User: The target is the (R)-2-hydroxyglutaryl-CoA dehydratase activating ATPase: MSIYTLGIDVGSTASKCIILKDGKEIVAKSLVAVGTGTSGPARSISEVLENAHMKKEDMAFTLATGYGRNSLEGIADKQMSELSCHAMGASFIWPNVHTVIDIGGQDVKVIHVENGTMTNFQMNDKCAAGTGRFLDVMANILEVKVSDLAELGAKSTKRVAISSTCTVFAESEVISQLSKGTDKIDIIAGIHRSVASRVIGLANRVGIVKDVVMTGGVAQNYGVRGALEEGLGVEIKTSPLAQYNGALGAALYAYKKAAK
The starting binder is a 115-residue nanobody: QLQLVESGGGLVQAGGSMRLSCAASRNIRNYFVGWHRQAPGKQRELVAKIDKRGTDYADSVKGRFTISRDNTKNTVYLQMNSLKVEDTAVYYCAAVDRDTGEDYWGQGTQVTVSS

The two are predicted to dock like this:
Amino acid sequence: MSIYTLGIDVGSTASKCIILKDGKEIVAKSLVAVGTGTSGPARSISEVLENAHMKKEDMAFTLATGYGRNSLEGIADKQMSELSCHAMGASFIWPNVHTVIDIGGQDVKVIHVENGTMTNFQMNDKCAAGTGRFLDVMANILEVKVSDLAELGAKSTKRVAISSTCTVFAESEVISQLSKGTDKIDIIAGIHRSVASRVIGLANRVGIVKDVVMTGGVAQNYGVRGALEEGLGVEIKTSPLAQYNGALGAALYAYKKAAK
Amino acid sequence: QLQLVESGGGLVQAGGSMRLSCAASRNIRNYFVGWHRQAPGKQRELVAKIDKRGTDYADSVKGRFTISRDNTKNTVYLQMNSLKVEDTAVYYCAAVDRDTGEDYWGQGTQVTVSS
């Protein structure tokens, strides 16, 4: 009667799941803040099934995506590129999307989308600033919670330059600023602009076409999102579902496989 | 099922050159094709991609690496010049089907750059 599908996104820093009914209703979701190589994927699967009051056997099709998706061979029926799943998920959430900016734990992706299909993309290279991990490291150095960065940076009144070339160099620069007595709020705003600057570089190589949306865990940081909007000159949309976007895309592709 | 097989890796001295090949089991004209690399303990990163619009490169390899393809041989190449120790990694060929969104990966080939 109803077709239930499971989308699993095994990232480097988090494991996310979505159960979708008939390709349109999100029945349950889960997020475990550890990724590939940990118990995170198994825990997120158990949690989403428990949240839905369902068993794995109730899923007509299970599709895995994300960096660690191959670790689910034997559990998932199929694996797909995170790029493709992000394009599909974003098109479901935002029907007019043409540009997806996904800032994950260890990578950044900029994806151009037409009719739910990826038509171009860019990803960050090694050692690039602009990831959730970079923000985690900076928050630790500044002795603040990563969740407080946006509020603190919003209080900034002085422009402080932080390098966007690589994480190691940016760490040294933040430590130097602290040694000079620079206010943390101004350093944080500089960090947000540094992340944005790197992401803008990738976005320009793809080509920005509205609507522009932001996904991934960093989407919740309005300091980063605001810096991106300023630098690109466009509004950037997000959603409470932004962190689940890859898993949602996987569940949607799973539905397409199940429904034929 | 598209199969991708990388070859051409090995040991090379810094400043040297190497060419990687990715043989596909069928025509790859309608795919995004790229080379990724993964150094020990690091996340896999895209270094070069090719599609019908052209080629693109990561900043870290631009000017040193060249991606190309021969559609008659279903093969994609990565010419790597002026190699640095930091280029040491397992290099993977990957392709994404533009119509279905499905992706395929090779098993990887080791490139080791010694000083």
Where do they meet?

Reply: The nanobody lies against the target's M118 to F121 strand and the loop after it, while its CDR3 reaches target S81, S84 and the basic residues R69, K78 and K257. Numbering is sequential along each chain, with no antibody scheme applied. All structures and effects on binding here are computed predictions, not measurements. Each round mutates the template, meaning the best design so far.

User: Round 1 is T100->I in CDR3, where threonine only grazes target M80 and Y253. Is the interaction likely to be reinforced?

Reply: No, it is likely undermined, and severely. The variant cannot be placed on the target with confidence, so there are no contacts to explain the loss. T100 stays.

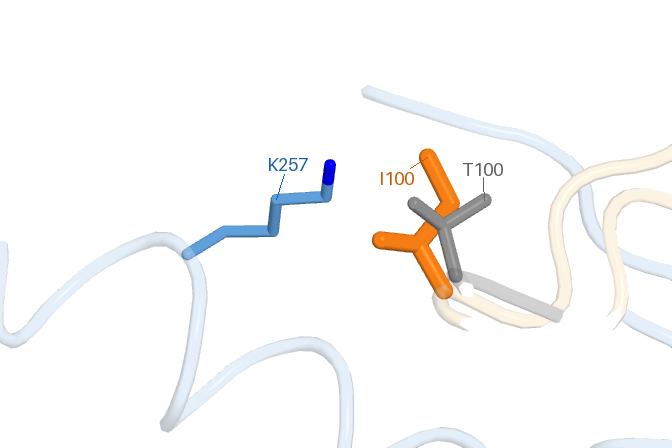
T100->I beside target K257, with the old side chain gray, the new one orange and target residues blue. In every panel, a dashed line is a polar contact in that particular model; some don't hold up in repeat predictions, and the text doesn't count them.

User: Round 2 is V96->I in CDR3. The valine just brushes target S81, S84 and M118. Does this variant lose affinity?

Reply: No, it is predicted to gain affinity. I96 rests against target M118, although binder L46 loses its contact with target M123. The extra carbon probably closes a gap to the nonpolar methionine. V96->I enters the template.

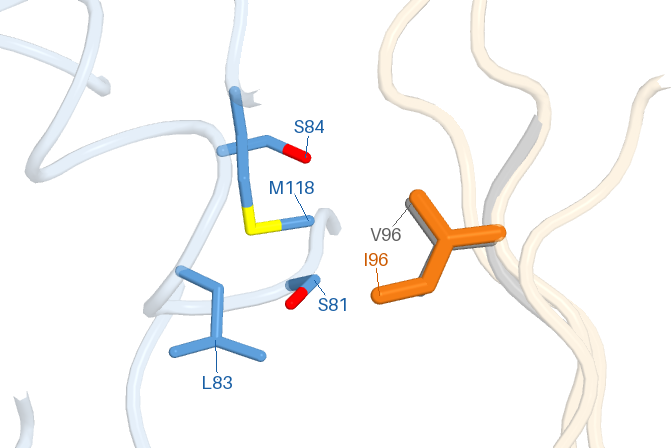
V96->I with target S81, L83, S84 and M118.

User: In CDR2, Y57 makes a backbone hydrogen bond to target R205. If the template acquires Y57->R in round 3, which way would binding move?

Reply: Probably nowhere; the prediction stays flat. R57 only skims target R205, which suggests that neither the ring nor that hydrogen bond matters much. The template keeps Y57.

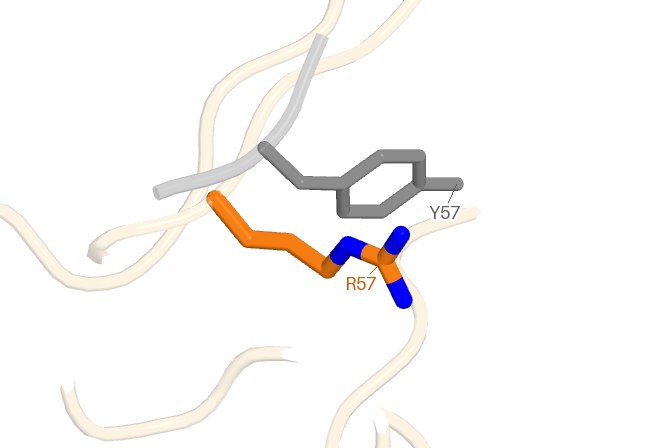
Y57->R, with no target residue near enough to draw.

User: Round 4 is G101->S in CDR3. The glycine's backbone hydrogen-bonds to target S84. How would this change engagement?

Reply: It weakens the predicted engagement. S101 keeps that bond and adds both packing and a hydrogen bond with target Y253, while binder D59 loses a salt bridge to target R198. Fitting a side chain here may shift the binder at a cost the new contacts cannot repay. G101 remains.

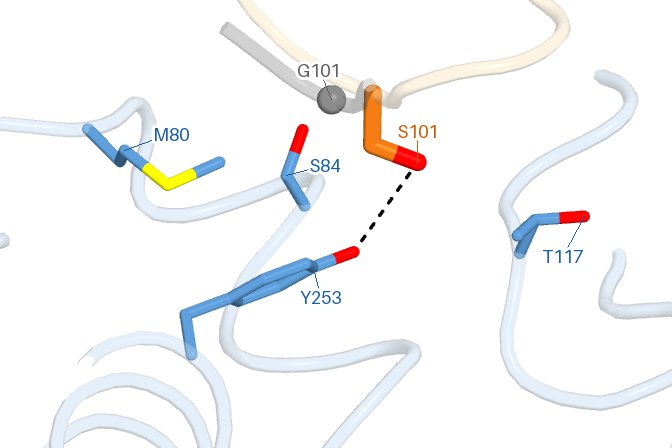
G101->S among target M80, S84, T117 and Y253.

User: Round 5 combines F32->Y + Y57->W + G101->R. F32, in CDR1, lies across target M118, T119, N120 and F121, and the other two make backbone hydrogen bonds to target R205 and S84, respectively. Is the interaction likely to be reinforced?

Reply: No, it is likely to be badly undermined, and none is kept. No reliable binding arrangement emerges. All three residues grow, so crowding is plausible, but this round cannot single out a cause.

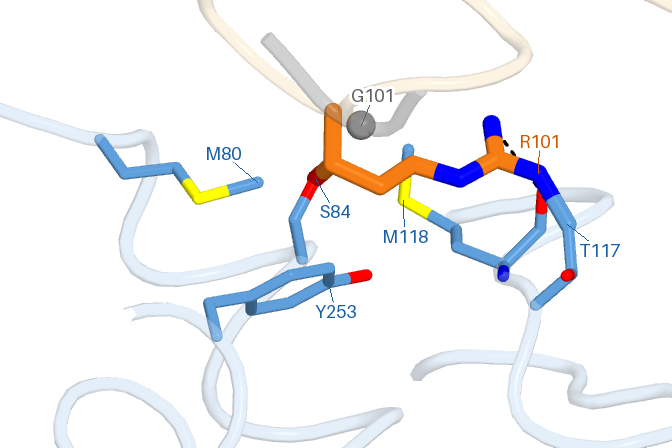
G101->R with target M80, S84, T117, M118 and Y253.

User: Round 6 is K49->T in CDR2. The lysine hydrogen-bonds to target N120 and the backbone of target F121, and also leans on F121. Does the variant lose affinity?

Reply: Yes, predicted affinity falls sharply, and the binder's placement becomes uncertain. Lysine offers a long hydrocarbon stem for packing and an amine for hydrogen bonding, and threonine is probably too short to do either job here. K49 stays.

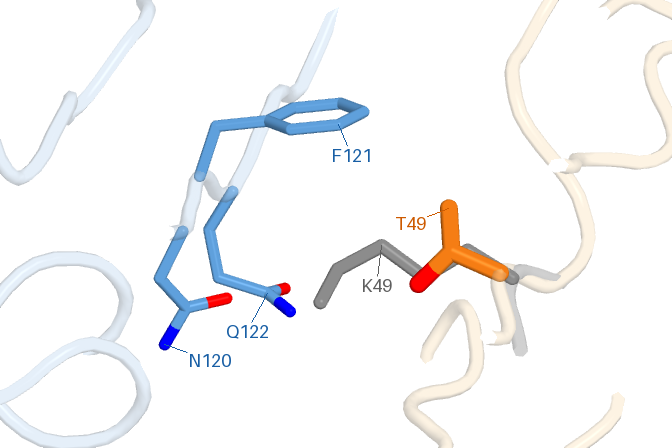
K49->T beside target N120, F121 and Q122.

User: R53, also in CDR2, touches target N120 and hydrogen-bonds to the backbone of target T119. With R53->E in round 7, which direction would binding take?

Reply: It is expected to stay level. E53 has no lasting contact with the target, so the arginine's contacts appear dispensable. The template is unchanged.

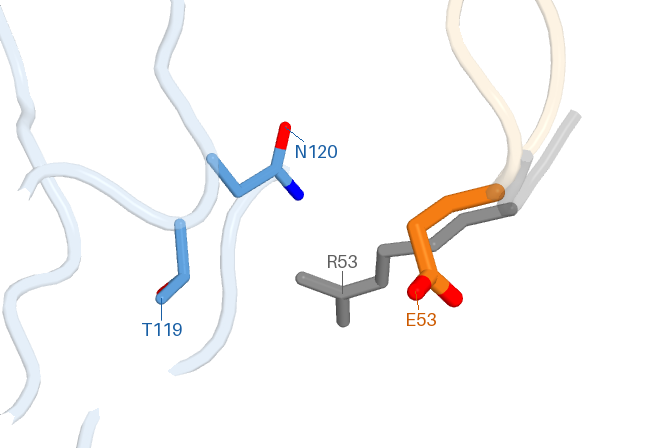
R53->E near target T119 and N120.

User: Round 8 takes F32->Y alone, altering the ring that spans target M118 to F121. How would engagement change?

Reply: It weakens greatly in the prediction. Y32 still meets target M118 and T119 and hydrogen-bonds to the T119 backbone, but no longer covers N120 or F121. Accommodating the hydroxyl may pull the ring off that part of the strand. This mutation could be enough to explain round 5, though that does not clear the other two. F32 stays.

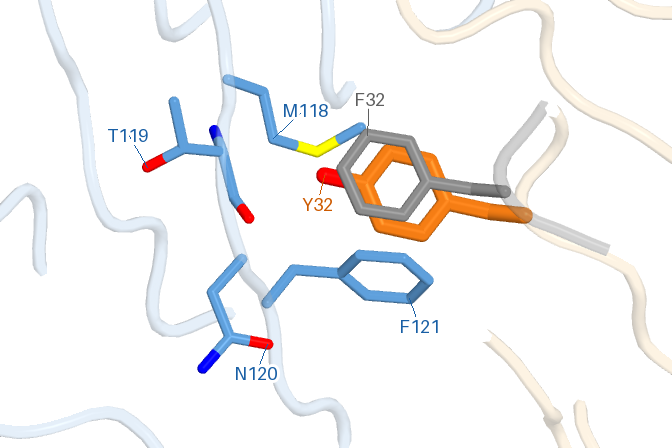
F32->Y against target M118, T119, N120 and F121.

User: Round 9 is I28->V + E102->D + D103->E. I28, in CDR1, has no stable target contact. In CDR3, E102 forms salt bridges with target K78 and K257 and lies against K78 and M80. D103 pairs with target R69, touches target S81 and hydrogen-bonds to its backbone. Is the interaction likely to be reinforced?

Reply: Yes, likely reinforced, and all three join the template. V28 still has no stable contact. D102 keeps both salt bridges but gives up its packing. E103 keeps the bridge to target R69 and lies against M80 and S81, without the backbone bond. Exchanging the lengths of the two acids may fit this basic patch better while preserving charge, but no single mutation can take the credit.

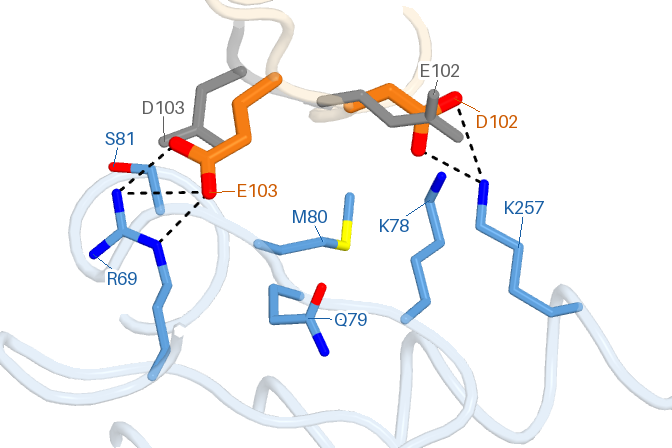
E102->D + D103->E with target R69, K78, Q79, M80, S81 and K257.

User: Round 10 is T100->E, replacing the threonine that lightly touches target M80 and Y253. Does this variant lose affinity?

Reply: No, predicted affinity is preserved. E100 forms a salt bridge with target K260, and binder D59 gains one with target R205. Such pairs may only repay the cost of drawing charges away from water. The template retains T100.

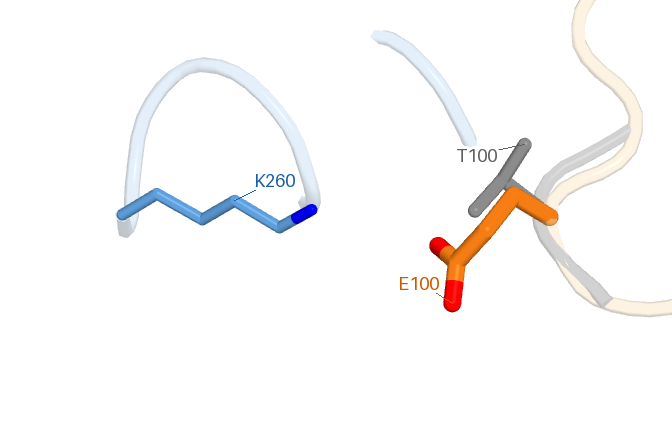
T100->E beside target K260.

User: Suppose the template acquires G101->Y in round 11, at the glycine whose backbone bonds to target S84. Where would binding go?

Reply: Steeply downward, most likely, with no dependable placement of the binder. Since serine also does worse than glycine, the loop probably needs either glycine's small size or its backbone freedom. G101 is kept.

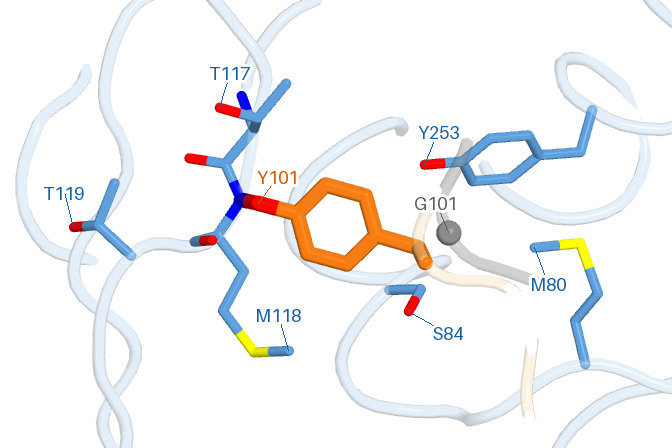
G101->Y among target M80, S84, T117, M118, T119 and Y253.

User: Round 12 is I96->L, at the isoleucine resting on target M118. How would it change engagement?

Reply: It leaves modelled engagement about the same. L96 reaches target L83 as well as M118, and binder D59 gains a salt bridge with target R205, without a net benefit. Either isomer seems to supply enough nonpolar bulk, and I96 stays.

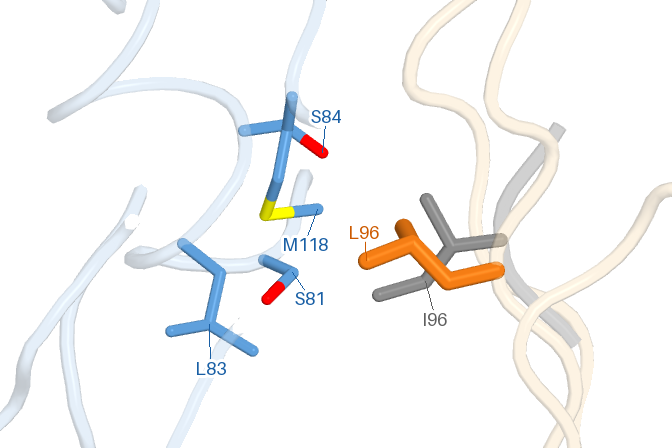
I96->L with target S81, L83, S84 and M118.

User: Round 13 is R98->A in CDR3, where arginine makes only glancing contact with target T117 and T119. Is the interaction likely to be reinforced?

Reply: Yes, it is predicted to be. A98 merely brushes target T117 and M118, but binder L46 and K49 now pack against target M123, and binder R53 against target N120. Removing a bulky, little-used side chain may let the rest of the interface settle closer. R98->A is carried forward.

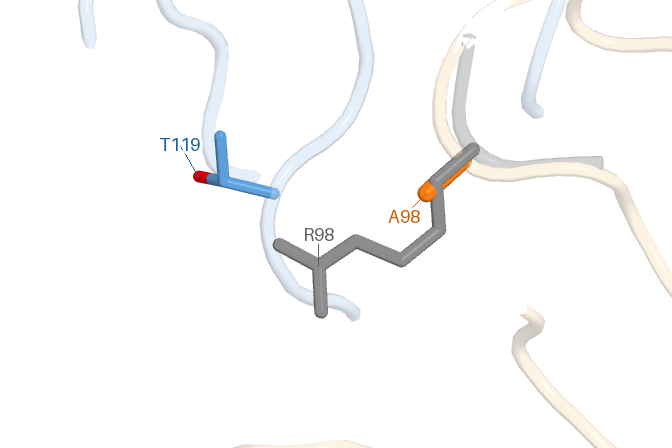
R98->A near target T119.

User: Round 14 is D56->S + A58->W + E103->W. In CDR2, D56 sits against target M123 and A58 grazes it. E103 pairs with target R69 and contacts M80 and S81. Does the variant lose affinity?

Reply: Yes, a large loss is predicted, and no trustworthy complex emerges. Losing the salt bridge or adding two large rings could be responsible, but the effects cannot be separated. None is adopted.

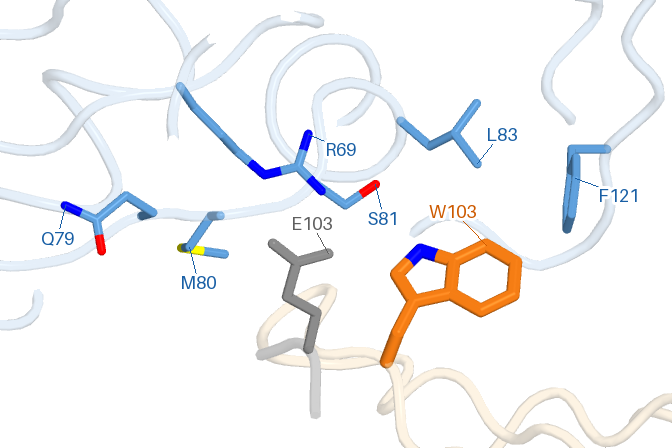
E103->W with target R69, Q79, M80, S81, L83 and F121.

User: Round 15 is K52->R + A98->R + D99->E. K52, in CDR2, has no persistent target contact. A98 skims target T117 and M118, and D99 skims T117. Which way would binding move?

Reply: Downward, most likely. R52 and E99 make no persistent contact, and R98 only grazes target T117 to T119. Binder L46, K49 and D56 all lose their packing with target M123. That fits the idea that arginine at 98 hinders close seating, though the other two mutations may contribute. The template stands.

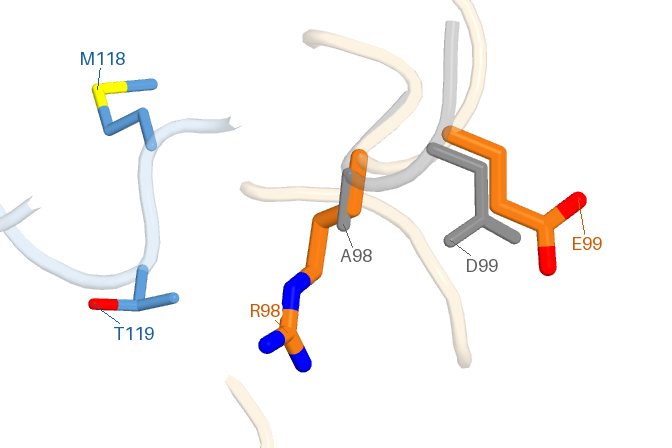
A98->R + D99->E near target M118 and T119.

User: Round 16 returns to T100->E, now in the template carrying A98. The threonine still just reaches target M80 and Y253. How would engagement change?

Reply: It is again predicted to be essentially unchanged. E100 pairs with target K260 as before, so this salt bridge seems to bring little net gain in either template. T100 stays.

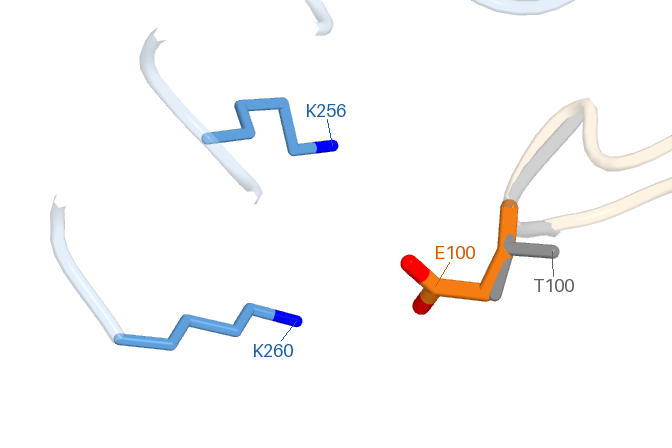
T100->E with target K256 and K260.

User: Round 17 is F32->I, replacing the ring that lies over target M118 to F121. Is the interaction likely to be reinforced?

Reply: No, it is likely undermined by a wide margin. I32 reaches only target M118, and binder K49 and D56 lose target M123, although binder E103 gains a hydrogen bond to the backbone of target S81. Hydrophobicity alone seems insufficient, as a compact branched side chain covers less of the strand than a flat ring. F32 remains.

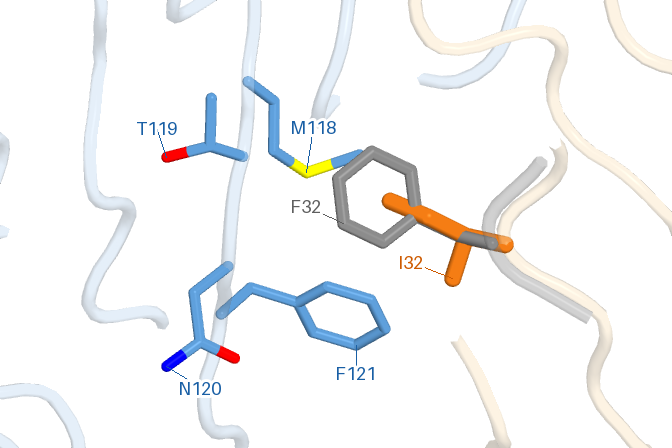
F32->I against target M118, T119, N120 and F121.

User: Which design is best overall?

Reply: The template carrying I28->V + V96->I + R98->A + E102->D + D103->E: QLQLVESGGGLVQAGGSMRLSCAASRNVRNYFVGWHRQAPGKQRELVAKIDKRGTDYADSVKGRFTISRDNTKNTVYLQMNSLKVEDTAVYYCAAIDADTGDEYWGQGTQVTVSS
It is predicted to bind far better than the starting nanobody, with moderate confidence in the modelled interface.

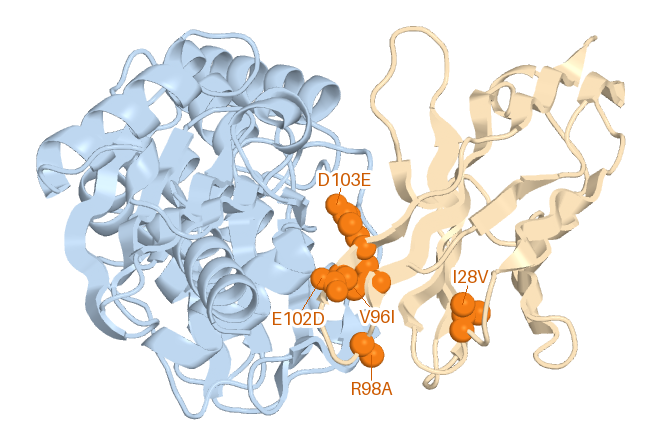
The final complex, with the target pale blue, the binder pale orange and side chains that differ from the start as orange spheres.

User: What does this target want from a binder?

Reply: The predictions favor close coverage of the target's M118 to F121 strand and nearby M123. On the binder, that means phenylalanine at 32, a long, hydrogen-bonding lysine at 49, and isoleucine or leucine at 96, with L46 packing alongside. In CDR3 they favor alanine over arginine at 98, and glycine at 101 for the approach to target S84. Acids at binder 102 and 103 meet target K78, K257 and R69, although D102 and E103 are supported only as part of a combined change.

The predictions argue against tyrosine or isoleucine at binder 32, threonine at 49, isoleucine at 100 and added side chains at 101. They tolerate glutamate at 53 or 100 and arginine at 57 without rewarding them. Overall, they favor preserving the fit along the strand over adding isolated hydrogen bonds or salt bridges.